Editing a nanobody against an Acetobacter antirepressor protein

Target, an antirepressor C-terminal domain-containing protein from Acetobacter (possibly just one domain): MPLSQFTRAAHANGFIFKQNGKWNAYSDKVKAGYCYVKFHPYRDRDGDERFSPQVFFTPKGITRLVKITGQH

Starting binder, a 123-residue nanobody: QVQLQESGGGLVQAGGSLRLSCAASGRTSILQFMGWFRQAPGKEREFVTAIALLTDRTNYADSVKGRFTISRDNAKNTAYLQMNSLKPEDTAVYYCAGGIGVFSRKESDYNYWGQGTQVTVSS

Computed backbone of the complex, before any changes:
Amino acid sequence: MPLSQFTRAAHANGFIFKQNGKWNAYSDKVKAGYCYVKFHPYRDRDGDERFSPQVFFTPKGITRLVKITGQH
Amino acid sequence: QVQLQESGGGLVQAGGSLRLSCAASGRTSILQFMGWFRQAPGKEREFVTAIALLTDRTNYADSVKGRFTISRDNAKNTAYLQMNSLKPEDTAVYYCAGGIGVFSRKESDYNYWGQGTQVTVSS
């Protein structure tokens, strides 16, 4: 499954959502062990420390999404 | 849509302690972090503390570090603020806030807000 197709499927099936250009994970999918979120520090133009989210899928989450989509 | 409701505000003497609660309801699965801001009379609202709900990463304003502790109970969709060694300078309306994007100290990164609870610290 191509990466863009995987991302669309994950969004359509309630695994991830986009806010202000950043992907985040629904907490029920994190609790189920399908994905997790890491926050990466950076400083904005005002010098304030911020933490950008990044979603990672576990093997369990990938398998679940592939099953839902029927190997699309 | 997420609703936030603060509780636990009140009047306390300097040196005392107080515990605030913020209960989240509605579509709470989108929340990534919860935190507290405060606004004293005649001042701009300022960041106090926040916690990332999925990782327990915390962030504290320097003025409260070592005195305030943020925590959460995900089963109750509730964040707590334990305030110890309170000073008159801590007097403010305390607002619970929740975010779904970038975790930060900036008010503009918080998408949902409570109505506020008054904390008054007398000398």
């Amino acid at each position: 499954m191509p990466l863009s197709q995987f991302t669309r499927a994950a969004h359509a099936n309630g695994f991830i959502f986009k806010q202000n250009g950043k992907w985040n994970a629904y907490s029920d999918k994190v609790k189920a062990g399908y994905c997790y979120v890491k926050f990466h520090p950076y400083r904005d133009r005002d010098g304030d420390e911020r933490f950008s989210p990044q979603v990672f899928f576990t093997p369990k989450g990938i398998t679940r999404l592939v099953k839902i989509t029927g190997q699309h | 849509q997420v609703q936030l409701q603060e509780s636990g505000g009140g009047l306390v003497q300097a040196g005392g302690s107080l515990r605030l609660s913020c209960a989240a309801s509605g579509r709470t699965s989108i929340l990534q972090f919860m935190g507290w801001f405060r606004q004293a009379p005649g001042k701009e609202r300022e960041f106090v503390t926040a916690i990332a709900l999925l990782t327990d990463r915390t962030n504290y304003a320097d003025s409260v570090k070592g005195r305030f502790t943020i925590s959460r109970d995900n089963a109750k969709n509730t964040a707590y603020l334990q305030m110890n060694s309170l000073k008159p300078e801590d007097t403010a309306v305390y607002y619970c806030a929740g975010g779904i994007g970038v975790f930060s100290r900036k008010e503009s990164d918080y998408n949902y807000w409570g109505q506020g609870t008054q904390v008054t610290v007398s000398s």

The target's site spans strands carrying F17, Q19, N24, F39, R50 and F51, a helical stretch with S27 and V30, and an acidic cluster of D44, D46 and D48. Numbering is sequential along each chain, without an antibody scheme. Each mutant edits the binder and is compared with the baseline, the best design so far. All structures and binding effects here are computed estimates, and none has been measured.

1. Q: Binder Q32 in CDR1 touches target N24 and hydrogen-bonds to the A25 backbone, while binder S104 in CDR3 lies against target R50. Do Q32D and S104D together improve predicted complementarity? A: No, predicted binding worsens, and the mutant has no reliable pose. Aspartate may be too short to replace glutamine, or the added charge may be unwelcome, but the edits cannot be separated.

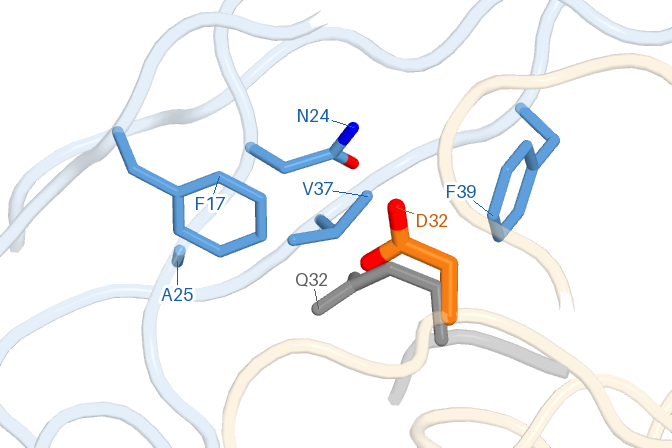
Q32D near target N24 and A25, with the mutant laid onto the earlier design's pose, the old side chain gray, the new one orange and target residues blue. In every panel, a dashed line is a polar contact in that particular model; the discussion ignores those that don't recur across predictions.

2. Q: Binder I100 in CDR3 rests on target Q19 and makes a backbone hydrogen bond to N24. Does I100K gain or lose predicted affinity? A: Neither; it is about the same, and the baseline stays. K100 keeps those contacts, and both it and binder Q32 now touch target F17. Lysine's long stem may cover the surface that isoleucine did.

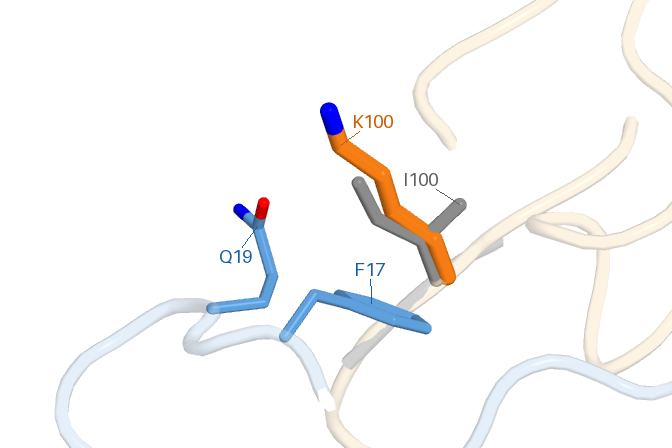
I100K beside target F17 and Q19.

3. Q: Binder K106 in CDR3 forms salt bridges with target D44, D46 and D48. After K106N, does predicted binding go down? A: Yes, it goes down, and the binder's placement becomes uncertain. Short, neutral asparagine cannot form salt bridges, so the acidic cluster probably needs a positive partner.

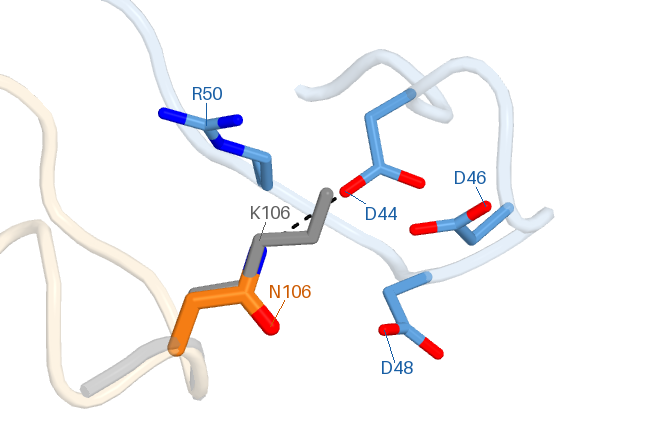
K106N with target D44, D46, D48 and R50.

4. Q: Does I100L, replacing the binder isoleucine that rests on target Q19, improve the modelled fit? A: No, predicted binding worsens. No dependable pose emerges, so contacts cannot explain the loss. Leucine differs only in where it branches, which suggests that shape matters here beyond hydrophobicity.

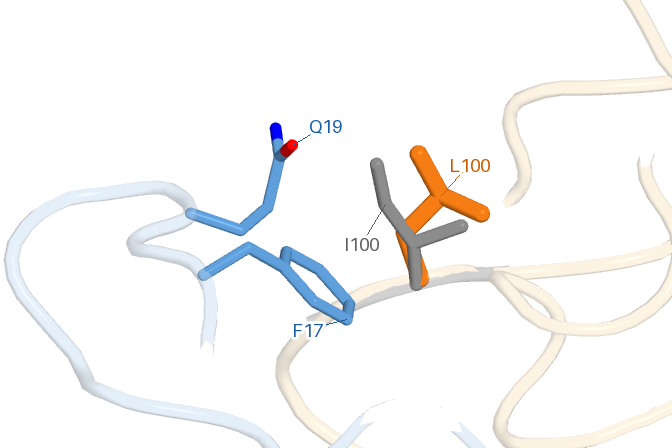
I100L beside target F17 and Q19.

5. Q: Binder G101 in CDR3 only grazes target Q19, N24, F39 and P53. Is G101F expected to gain or lose affinity? A: It loses predicted affinity and has no trustworthy pose. Light contact need not mean spare room: the ring may crowd the target, or the loop may need glycine's backbone freedom.

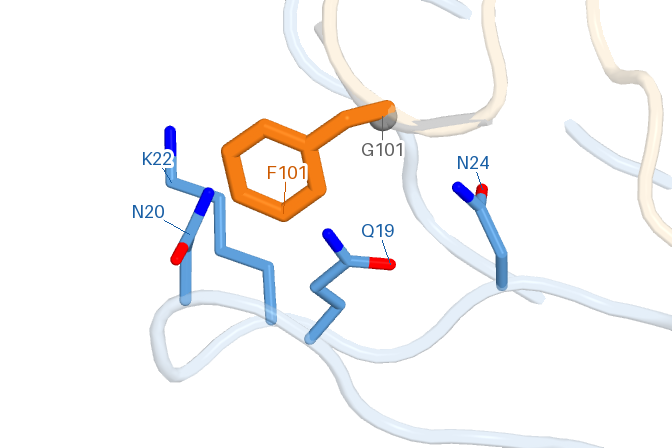
G101F among target Q19, N20, K22 and N24.

6. Q: Binder R57 in CDR2 lies against target F51. Does R57L make predicted binding fall? A: No, it rises greatly, and this mutant becomes the baseline. L57 touches both target F39 and F51, an aromatic patch that probably prefers a compact hydrocarbon to a charged group. In CDR3, the backbone bond to target N24 passes from I100 to G101, and V102 trades target F51 for K22.

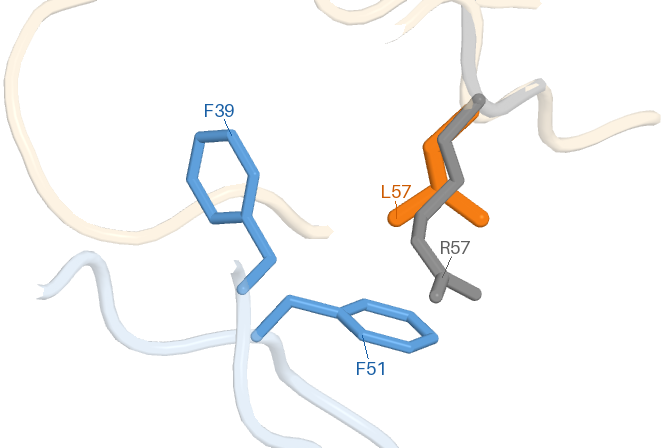
R57L against target F39 and F51.

7. Q: Binder N59 in CDR2 has no consistent partner on the target. Does N59E improve predicted complementarity? A: No, predicted binding is about unchanged, and the edit is dropped. E59 reaches target F51 but also approaches the negative E49, so added packing and repulsion may cancel.

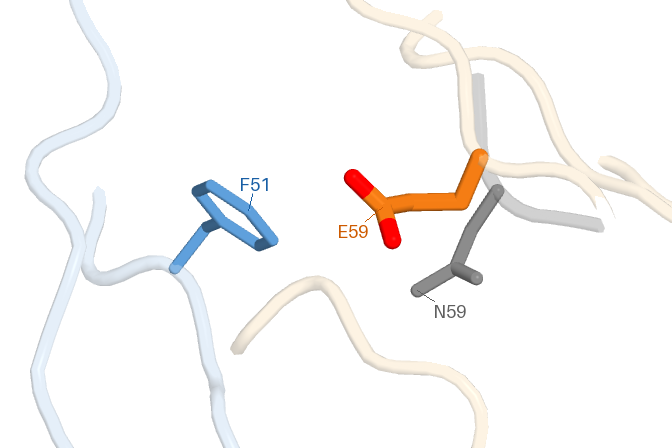
N59E near target F51.

8. Q: Binder L57 covers target F39 and F51, and binder S104 touches target R50. With L57Y and S104V, is affinity predicted to be gained or lost? A: Much of it is lost in the prediction, and the pose becomes unreliable. Tyrosine could be too bulky for the patch, or valine could disturb CDR3; either edit may be responsible.

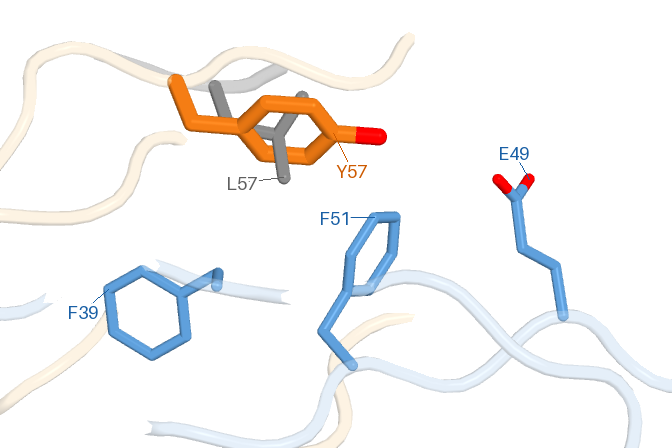
L57Y with target F39, E49 and F51.

9. Q: Binder S29 in CDR1 bonds backbone to backbone with target S27. After S29G, does computed binding decline? A: Yes, it declines. The bond survives, though binder V102 leaves target K22 and the bond to target N24 returns to I100. The contacts offer no clear cause, but glycine may make CDR1 too flexible.

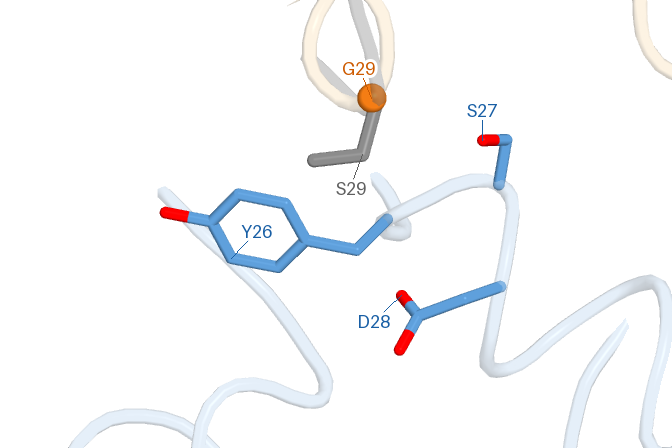
S29G beside target Y26, S27 and D28.

10. Q: Binder I30 in CDR1 sits against target F17 and Y26. Does I30T give a better modelled fit? A: No, predicted binding is about the same, and I30 stays. T30 touches both rings, while CDR3 shifts as it does with S29G. Threonine branches at the same carbon as isoleucine, perhaps preserving enough of its shape.

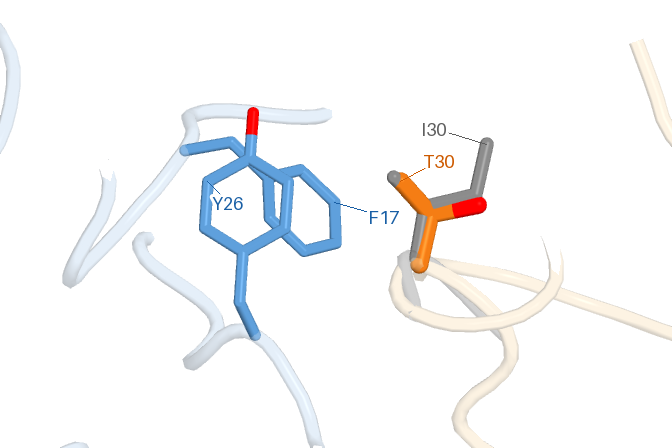
I30T against target F17 and Y26.

11. Q: Binder Q32 touches target N24 and bonds to the A25 backbone. Binder F103 in CDR3 contacts target F39 and F51 and pairs with the F51 backbone. Do Q32I and F103M together gain or lose predicted affinity? A: They lose it. I32 touches target F17, N24 and F39 but forfeits the A25 bond; M103 keeps its hold on F51 but leaves F39. The missing hydrogen bond may matter, though this mutant isolates neither edit.

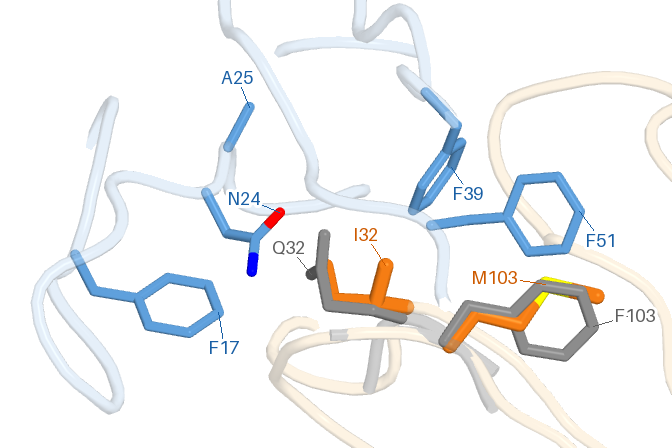
Q32I and F103M with target F17, N24, A25, F39 and F51.

12. Q: In the current baseline, binder I100 rests on target F17 and Q19. Does predicted binding drop with I100Q? A: Yes, it drops. Q100 keeps both contacts, hydrogen-bonds to target Q19 and takes over the backbone bond to N24 from binder G101. The contacts do not explain the loss, although the new bond may not repay the cost of stripping water from an amide.

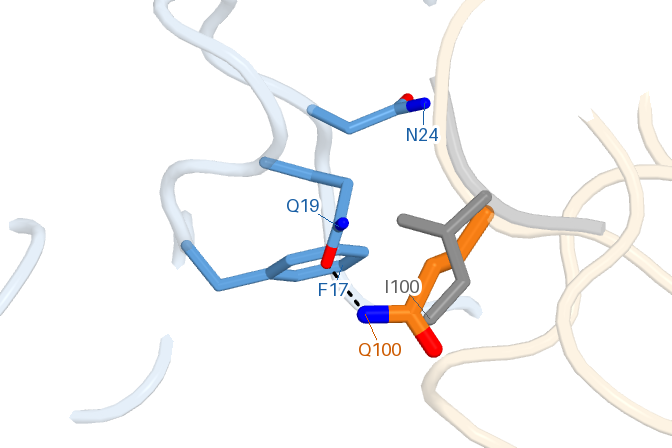
I100Q with target F17, Q19 and N24.

13. Q: Binder L54 in CDR2 leans on target S27 and V30. Does L54V improve complementarity in the model? A: No, predicted binding worsens. V54 keeps target V30 and exchanges S27 for V37, while binder G101 loses its bond to target N24. The shorter side chain probably fills the space beside the helix less snugly.

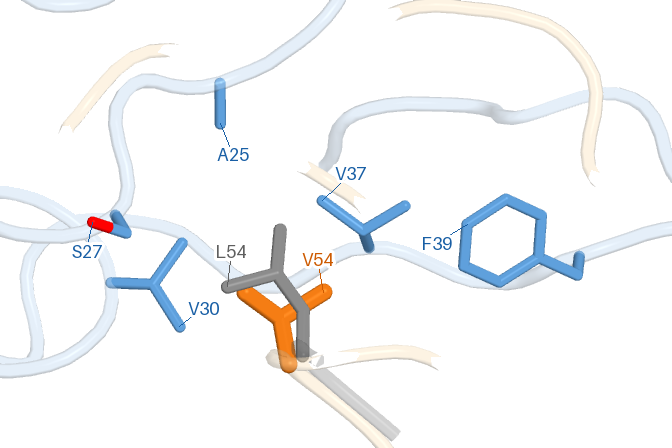
L54V among target A25, S27, V30, V37 and F39.

14. Q: Binder V102 in CDR3 nestles against target K22, Y42 and R50. Does V102G gain or lose computed affinity? A: It suffers a large predicted loss. G102 merely brushes the target, binder G101 loses its bond to target N24, and binder S104 leaves target R50. Valine probably both fills space and braces the loop.

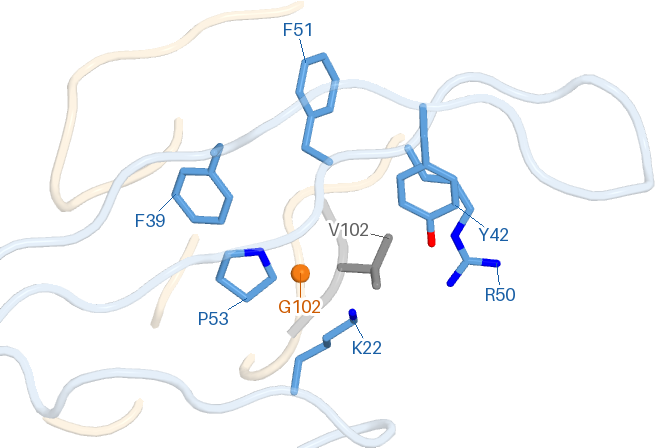
V102G with target K22, F39, Y42, R50, F51 and P53.

15. Q: In CDR2, binder T55 touches target F39, and binder D56 has no lasting target contact. After T55A and D56P, does predicted binding go down? A: No, it goes up, and both edits enter the baseline. A55 still touches F39, P56 has no steady partner, and CDR3 gives up contacts with target F17, K22 and N24, so contacts do not explain the gain. Proline may stiffen the turn, but neither edit is tested alone.

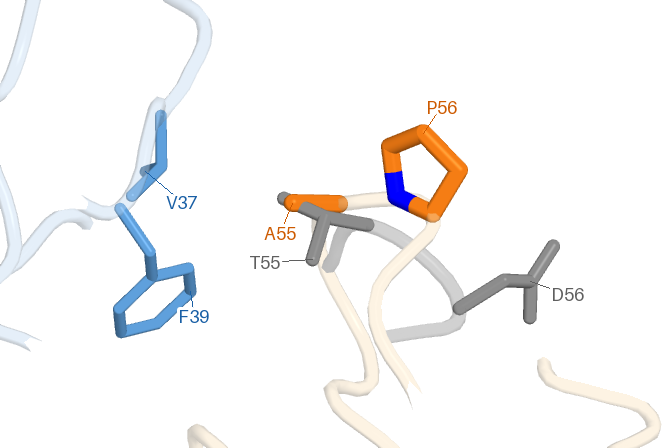
T55A and D56P near target V37 and F39.

16. Q: Binder I30 touches target F17 and Y26, and binder L54 now touches target S27, V30 and V37. Do I30E and L54P improve the predicted fit? A: No, predicted binding is far worse. E30 remains against the rings, while P54 abandons leucine's partners for target F39. A charge on an aromatic surface and the lost helix packing are both plausible causes.

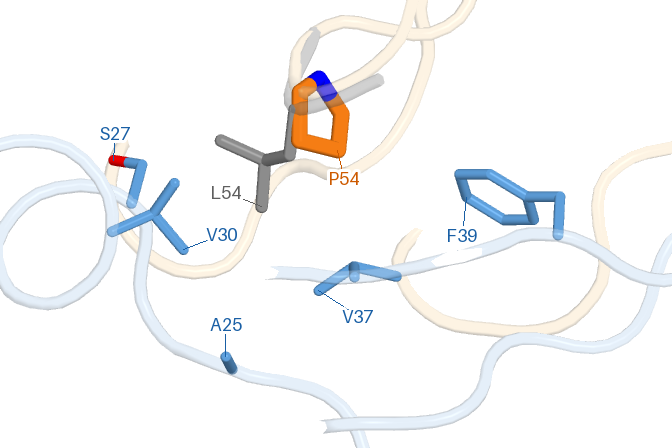
L54P among target A25, S27, V30, V37 and F39.

17. Q: Binder F103 contacts target F39 and F51 and pairs with the F51 backbone. Does F103M alone gain or lose predicted affinity? A: It gains, and becomes the baseline. M103 retains only the backbone pairing, but binder I100, G101 and V102 recover target F17, N24 and K22, respectively. Flexible methionine may let the loop settle. This points to Q32I as the problem in mutant 11, though that baseline differs.

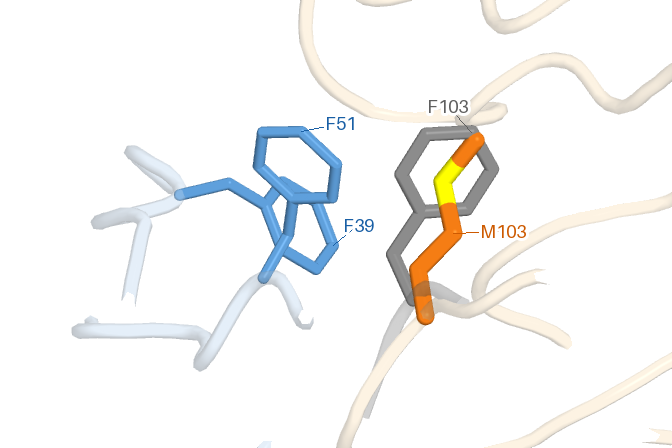
F103M beside target F39 and F51.

18. Q: Binder G101 makes a backbone hydrogen bond to target N24. Does G101R lower predicted binding? A: Yes, sharply. R101 touches target P53 and loses the bond, while binder Q32, I100 and V102 lose contact with target N24, F17 and K22, respectively. As with phenylalanine, a large side chain seems to disrupt the loop's fit.

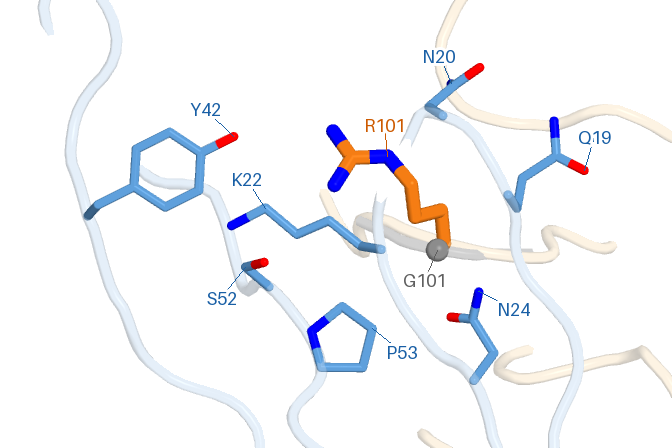
G101R among target Q19, N20, K22, N24, Y42, S52 and P53.

19. Q: Binder S29 pairs with the target S27 backbone, and binder L54 touches target S27, V30 and V37. Do S29G and L54V together improve modelled complementarity? A: No, predicted binding worsens. G29 keeps the bond, and V54 keeps leucine's partners and adds target F39, so the contacts do not explain it. Each edit is also unfavorable alone on an earlier baseline.

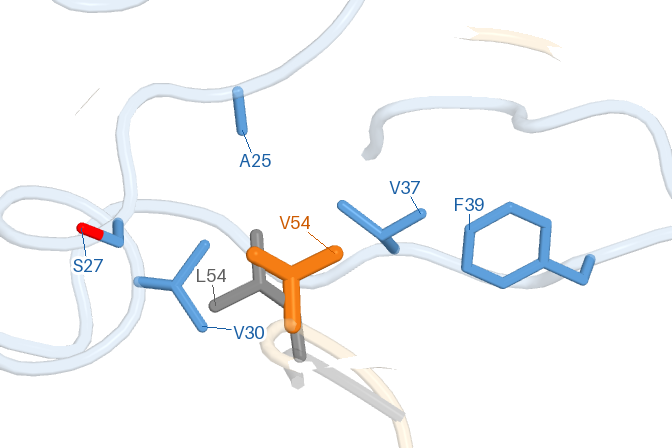
L54V with target A25, S27, V30, V37 and F39.

The best design is mutant 17, carrying T55A, D56P, R57L and F103M. It has a confidently modelled interface and is predicted to bind far better than the starting nanobody.

Final binder: QVQLQESGGGLVQAGGSLRLSCAASGRTSILQFMGWFRQAPGKEREFVTAIALLAPLTNYADSVKGRFTISRDNAKNTAYLQMNSLKPEDTAVYYCAGGIGVMSRKESDYNYWGQGTQVTVSS

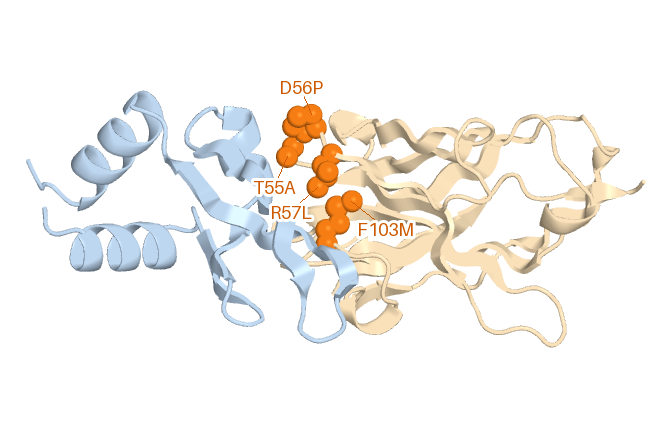
The whole final complex, with the target pale blue, the binder pale orange and the side chains that differ from the start as orange spheres.

For this target, the predictions favor compact nonpolar side chains in the binder's CDR2: L57 on target F39 and F51, the largest gain, and L54 against target S27, V30 and V37, with A55 and P56 as a pair between them. In CDR3 they favor a small G101 at target N24, a space-filling V102 against target K22 and R50, a flexible M103 paired with the target F51 backbone, and a positive K106 at the acidic cluster. Binder S104 and D109 remain at target R50, the latter through an untested salt bridge.

In CDR1, the predictions support keeping S29 at target S27 and, less certainly, Q32 for its bond to target A25. Binder position 30 accepts isoleucine or threonine, and position 100 accepts isoleucine or lysine but fares worse with leucine or glutamine. The edits to avoid, by these predictions, put bulk at binder position 101, put glycine at 29 or 102, shorten L54 or remove the charge from K106.